Researcher: The target is a bacterial phage tail protein, possibly just one domain of it: MEAREREWRDAAVTAVLWLRERHRDEQDLQRSTTLTQDQFTELLTYLQQLRDWPQSEAFPAIEQRPVAPPWIAEQTQ

The starting binder is a nanobody: QVQLVESGGGLVQAGGSLRLSCAASGFSVSDDLMAWYRQAPGKEREWVAAISSSGGTTKYADSVKGRFTISRDNAKNTVYLQMNSLKPEDTAVYYCYVFAAEDYWGQGTQVTVSA

Backbone model:
Amino acid sequence: MEAREREWRDAAVTAVLWLRERHRDEQDLQRSTTLTQDQFTELLTYLQQLRDWPQSEAFPAIEQRPVAPPWIAEQTQ
Amino acid sequence: QVQLVESGGGLVQAGGSLRLSCAASGFSVSDDLMAWYRQAPGKEREWVAAISSSGGTTKYADSVKGRFTISRDNAKNTVYLQMNSLKPEDTAVYYCYVFAAEDYWGQGTQVTVSA
Repeated sequence: MEAREREWRDAAVTAVLWLRERHRDEQDLQRSTTLTQDQFTELLTYLQQLRDWPQSEAFPAIEQRPVAPPWIAEQTQ
Repeated sequence: QVQLVESGGGLVQAGGSLRLSCAASGFSVSDDLMAWYRQAPGKEREWVAAISSSGGTTKYADSVKGRFTISRDNAKNTVYLQMNSLKPEDTAVYYCYVFAAEDYWGQGTQVTVSA
């Protein structure tokens, strides 16, 4: 179900995008960042995978979804 | 070239309403997640609301639930934020965002809510 899987992708982006914006704002405000640079790199990689997911040959196979970095659960509700 | 243009901001008294619009040009938003963010002076940007590409799913930050409504009109390439029961704490620059092939941000529109 492509429409349902696109809804999943949109929800996944919504759940984590704010972390990217916080990191960038922390840098712009010259504050210590909450994520490490390695975590930020992993986040950007995951977001790019989500961006590309609907164009992937594996889409909409649920078992082939991009996988969130494990530490993301500690940052989200 | 791609542009997002916000409008509808302004000065309003507490308890009042405003409707923000964000029109996209240079690309179609019909397959893209759209969202509103806001940034108050000296604070980090805060997510406000998001709407799925089809418009079938909306999500809101807890601070605005029940007061703000996000909607989209894909034929007009536009996302809206209806803001009711405004509070001074809602004072911020409001940015439109589109999650497309690239990240697109609007220039921001100022919303000021006086006590």

How does it sit?

Modeller: All structures and binding effects here are computed predictions, with no experimental measurements behind them. Numbering runs sequentially along each chain, without an antibody scheme.

The nanobody lies along a mostly helical surface. Its CDR2 hydrogen-bonds to target E7 and D10, while binder L33, W47, Y97 and F99 cover target V13, T14 and L17. In CDR3, D103 forms salt bridges with target R20 and R51. Framework residues E44 and R45 pair with target R31 and with E21 and D25, respectively.

Researcher: What does D32Q+A101Q do, in CDR1 and CDR3?

Modeller: Predicted affinity is higher, making this the running best. Binder position 32 has no stable target contact either way, and Q101 only grazes target R51, as alanine does. Binder S52 gains contact with target D10, but the contacts explain little, and neither mutation can be credited alone.

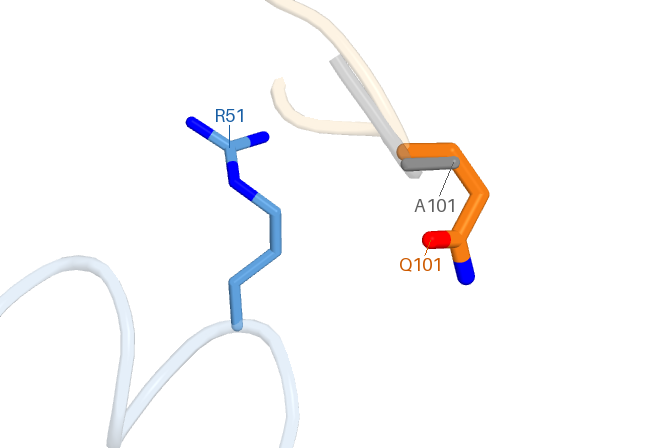
A101Q beside target R51, with the old side chain gray, the new one orange and target residues blue, as in all the close-ups. Dashes in these pictures mark polar contacts in a single prediction; the description keeps to bonds found in a majority of the models.

Researcher: And L33I+F99L, in the same loops?

Modeller: Predicted affinity is much lower, and the mutant cannot be placed reliably. In the running best, L33 rests against target D10 and V13, and F99 against R9, V13 and R51. Altered branching and a lost ring may both spoil the fit around V13.

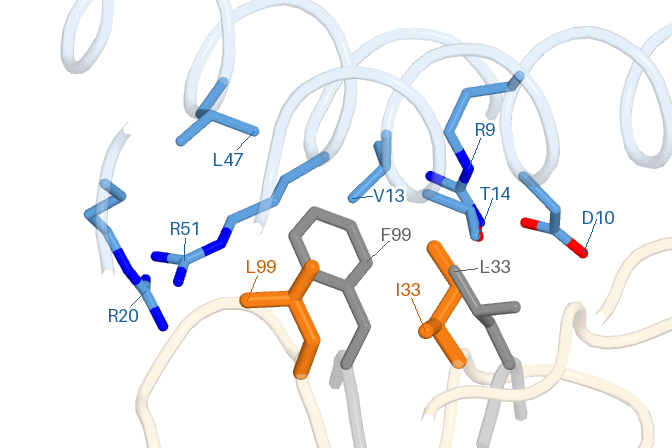
L33I and F99L near target R9, D10, V13 and R51.

Researcher: What about F99Y+D103E, both in CDR3?

Modeller: This gives far lower predicted affinity and no dependable binding position. Tyrosine adds a hydroxyl to the ring lying on target V13, while glutamate lengthens the acid that pairs with target R20 and R51. Either could be responsible.

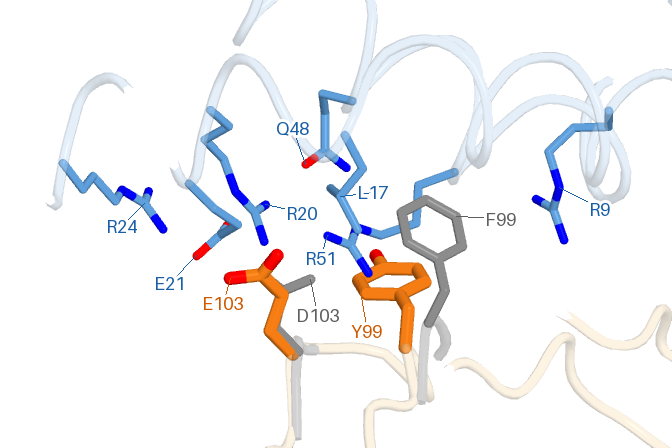
F99Y and D103E overlaid on the earlier design's pose, near target R9, R20 and R51.

Researcher: How does Y97D+D103E compare?

Modeller: Again predicted affinity is far lower, with the pose unresolved. Besides lengthening the acid at 103, it replaces the CDR3 ring on target L17 with a charge, probably a poor neighbour for leucine.

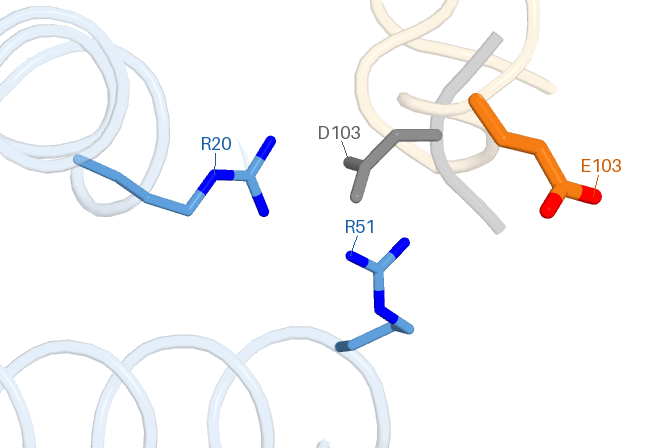
D103E overlaid on the earlier design's pose, with target R20 and R51.

Researcher: What happens with T57K+F99Y?

Modeller: Predicted affinity is lower. In CDR2, K57 turns a hydrogen bond with target E7 into a salt bridge. Y99 keeps the phenylalanine's contacts and adds hydrogen bonds to the target backbone at L47 and R51. However, binder S52 loses its hold on target E7 and D10, so the long lysine may disturb that polar cluster.

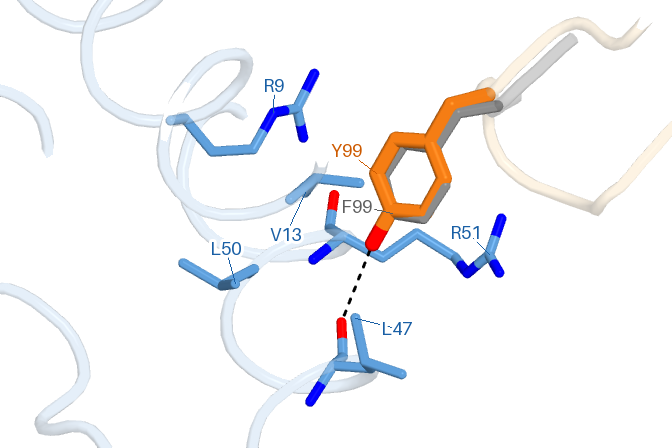
F99Y among target R9, V13, L47 and R51.

Researcher: And T57S+K59M, within CDR2?

Modeller: Predicted affinity is about the same, so neither mutation is kept. S57 preserves the hydrogen bond to target E7, and M59 lies against target A11 and T14, where lysine only brushes A11. Binder S52 gains a hydrogen bond to target D10 while S54 loses one to E7, so gains and losses may cancel.

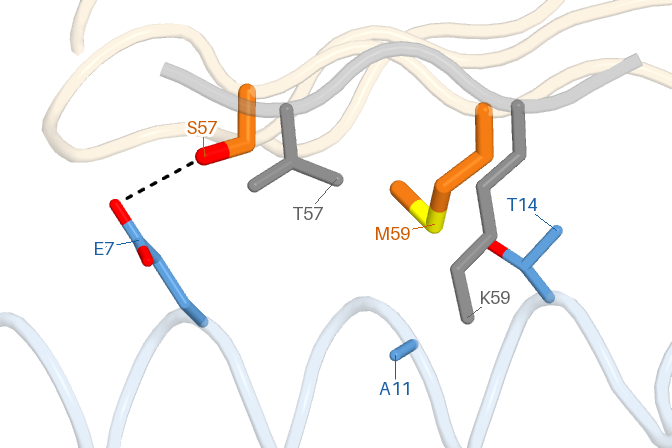
T57S and K59M with target E7, A11 and T14.

Researcher: Where does Q101L+D103E land?

Modeller: Far lower in predicted affinity, without a trustworthy pose. Leucine makes a position at the edge of target R51 hydrophobic. D103E is common to three mutants that lose their pose, which casts suspicion on it without isolating it.

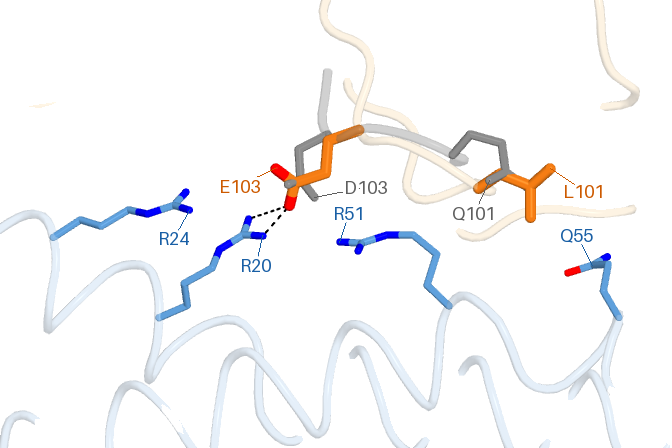
Q101L and D103E near target R20, R24, R51 and Q55.

Researcher: What comes of L33Y+S54R?

Modeller: The mutant has lower predicted affinity. Y33 keeps the leucine's contacts with target D10 and V13 and adds a hydrogen bond to T14. In CDR2, R54 gives up the serine's hydrogen bond to target E7 and lies against target R6. That meeting of positive charges may outweigh anything the tyrosine offers.

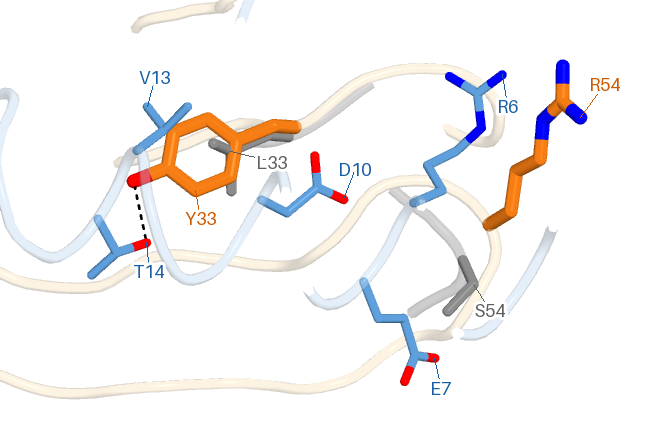
L33Y and S54R with target R6, E7, D10, V13 and T14.

Researcher: What about F99Y+D103N?

Modeller: Predicted affinity is much lower, and the placement is uncertain. Asparagine is about the size of aspartate but lacks the charge for salt bridges with target R20 and R51. Since Y99 holds a pose alongside K57, the missing charge is the likelier cause.

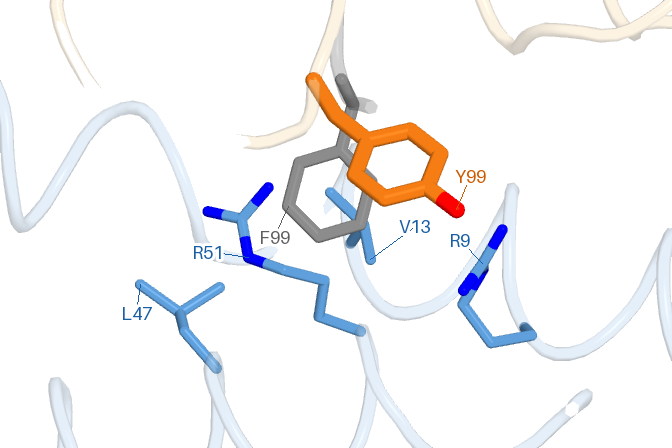
F99Y overlaid on the earlier design's pose, with target R9, V13, L47 and R51.

Researcher: And L33F+S52T?

Modeller: It comes out far lower in predicted affinity, with no reliable arrangement on the target. Phenylalanine enlarges the side chain over target D10 and V13, and threonine adds a methyl where binder S52 meets target E7 and D10. Tyrosine is accommodated at 33, so ring size alone seems insufficient to explain this. Crowding at 52 is possible.

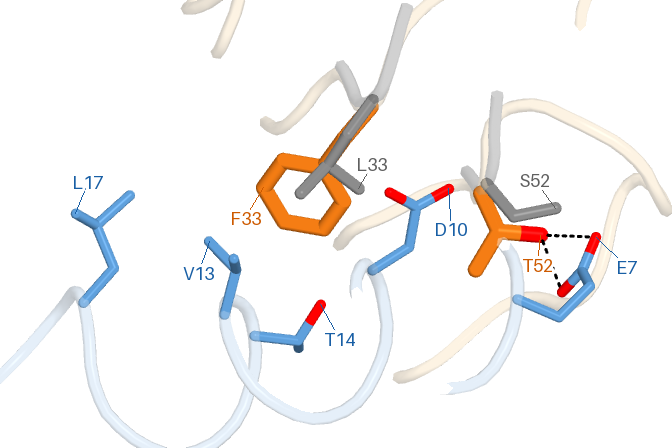
L33F and S52T near target E7, D10 and V13.

Researcher: What does S53Y do in CDR2?

Modeller: Predicted affinity is much higher, and this becomes the running best. The serine's side-chain hydrogen bond to target D10 goes, but the backbone bond stays, and the ring settles against target R6 and E7. Binder D31 also regains its starting backbone hydrogen bond to R6. Long charged side chains have hydrocarbon stems that a ring can cover, which plausibly explains the gain.

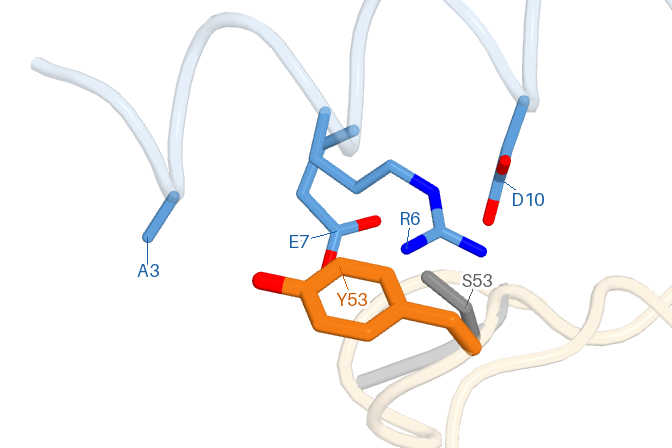
S53Y with target A3, R6, E7 and D10.

Researcher: What about D103E by itself?

Modeller: Even alone, it leaves predicted affinity far lower. E103 retains both salt bridges, to target R20 and R51, and lies more closely against R51. Yet framework R45 loses close packing with target E21 and D25. The extra methylene may shift the nanobody, weakening the fit elsewhere.

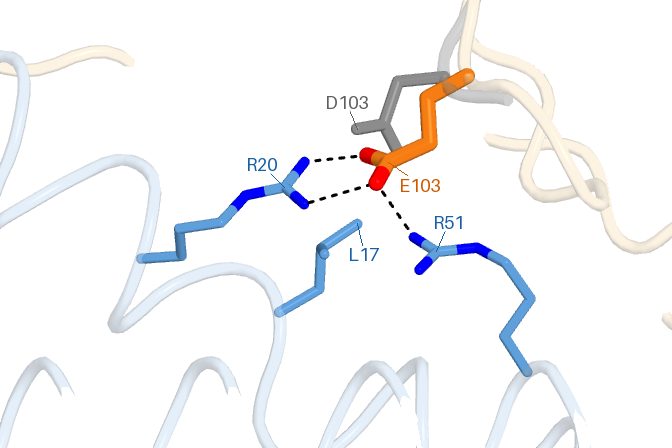
D103E with target L17, R20 and R51.

Researcher: How does Y53N fare?

Modeller: Its predicted affinity is much lower. N53 keeps the backbone hydrogen bond to target D10 and still meets R6, but no longer covers E7. This supports the idea that the broad ring matters.

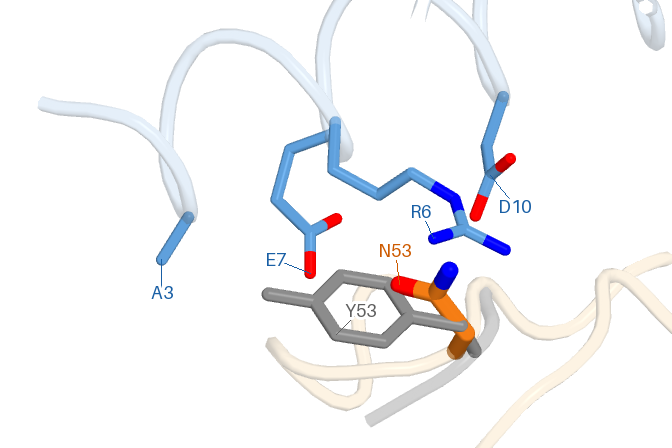
Y53N with target A3, R6, E7 and D10.

Researcher: And G56S+Y97H, in CDR2 and CDR3?

Modeller: Higher predicted affinity makes this the new running best. Glycine hardly reaches target E7, whereas S56 hydrogen-bonds to it. H97 only skims target L17 and R20, giving up the tyrosine's close contact with L17. Binder Y37 also leaves L17, while F99 gains it. The added bond, the repacking or both could supply the benefit.

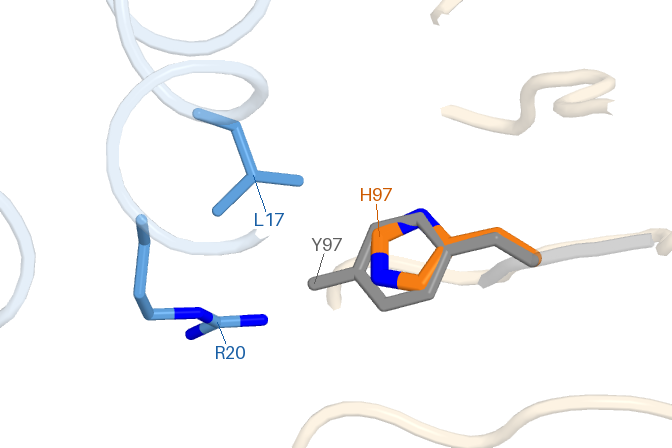
Y97H beside target L17 and R20.

Researcher: What is the effect of S54E+F99L?

Modeller: Predicted affinity is far lower, and no convincing pose emerges. Glutamate replaces a hydrogen-bond donor to target E7 with a like charge. Leucine removes the ring now spanning target R9, V13, L17 and R51. Both are plausible penalties.

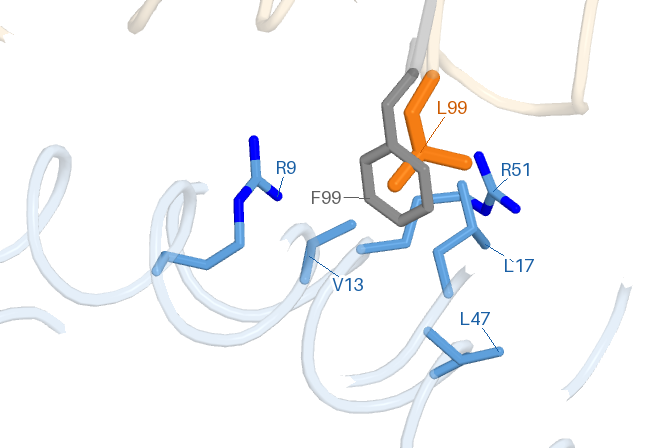
F99L overlaid on the earlier design's pose, with target R9, V13, L17, L47 and R51.

Researcher: What about Y53S+Q101G?

Modeller: Much lower predicted affinity results, with the binding position in doubt. Serine removes the ring from target R6 and E7. The starting design holds a pose with S53, though, so glycine near target R51 may contribute by loosening CDR3.

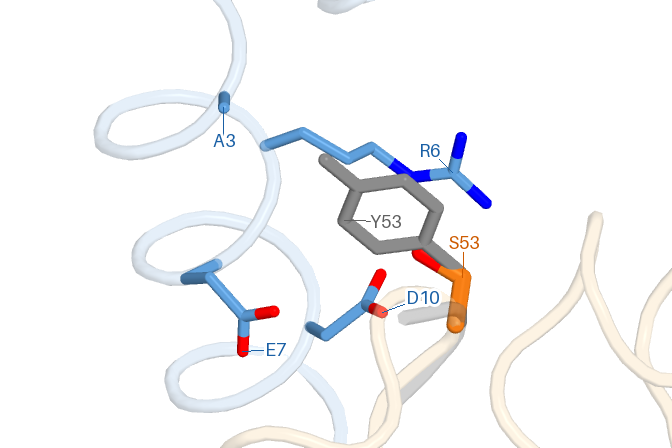
Y53S overlaid on the earlier design's pose, with target A3, R6, E7 and D10.

Researcher: And S54A+Q101S?

Modeller: Here predicted affinity is lower. Alanine cannot make the serine's hydrogen bond to target E7, and S101 remains marginal to target R51. Binder R45 also loses its salt bridges with target E21 and D25, a distant change that the local contacts do not explain.

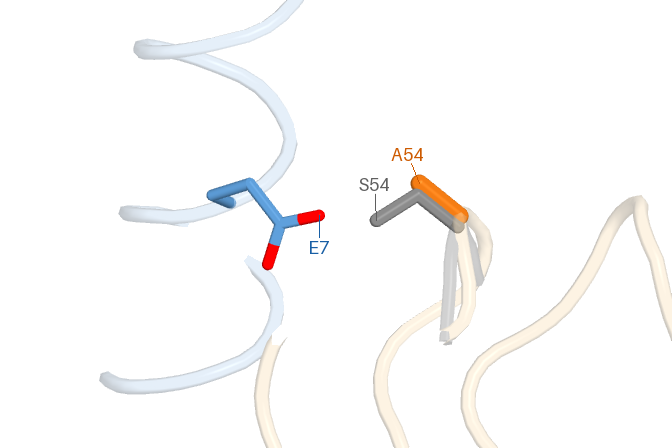
S54A beside target E7.

Researcher: Which design is best overall?

Modeller: The one carrying D32Q+S53Y+G56S+Y97H+A101Q. Its predicted affinity is far higher than the starting design's, and its interface is modelled with confidence.

Its sequence is: QVQLVESGGGLVQAGGSLRLSCAASGFSVSDQLMAWYRQAPGKEREWVAAISYSGSTTKYADSVKGRFTISRDNAKNTVYLQMNSLKPEDTAVYYCHVFAQEDYWGQGTQVTVSA

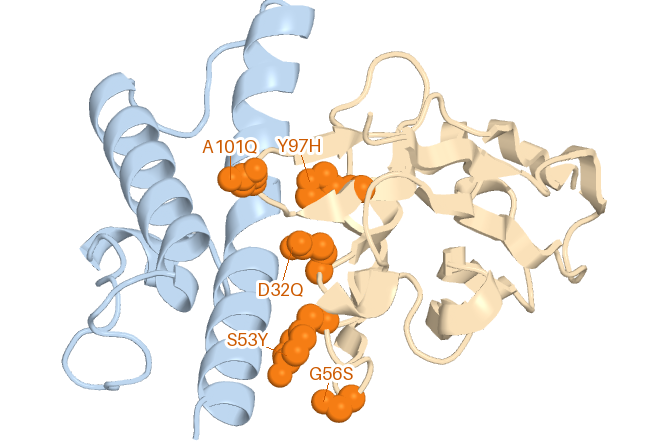
The final complex, with the target pale blue, the binder pale orange and side chains that differ from the start as orange spheres.

Researcher: What does this target want from a binder?

Modeller: The predictions favor tyrosine at binder position 53, covering target R6 and E7, with small hydroxyl side chains at 52, 54, 56 and 57 hydrogen-bonding to E7. They favor aspartate at 103, between target R20 and R51, where length matters and charge probably does too.

In the middle, the preferred design keeps binder L33 and F99 around target V13, and W47 on target T14, although the replacements at 33 and 99 all come paired with other mutations. Framework E44 and R45 supply salt bridges to target R31, E21 and D25.

The clearest things to avoid are glutamate at binder 103 and a small side chain at 53. With less certainty, the predictions also discourage charges at 54, lysine at 57, aspartate at 97 and loss of the ring at 99. An added contact is no guarantee of higher predicted affinity, especially when existing ones are displaced.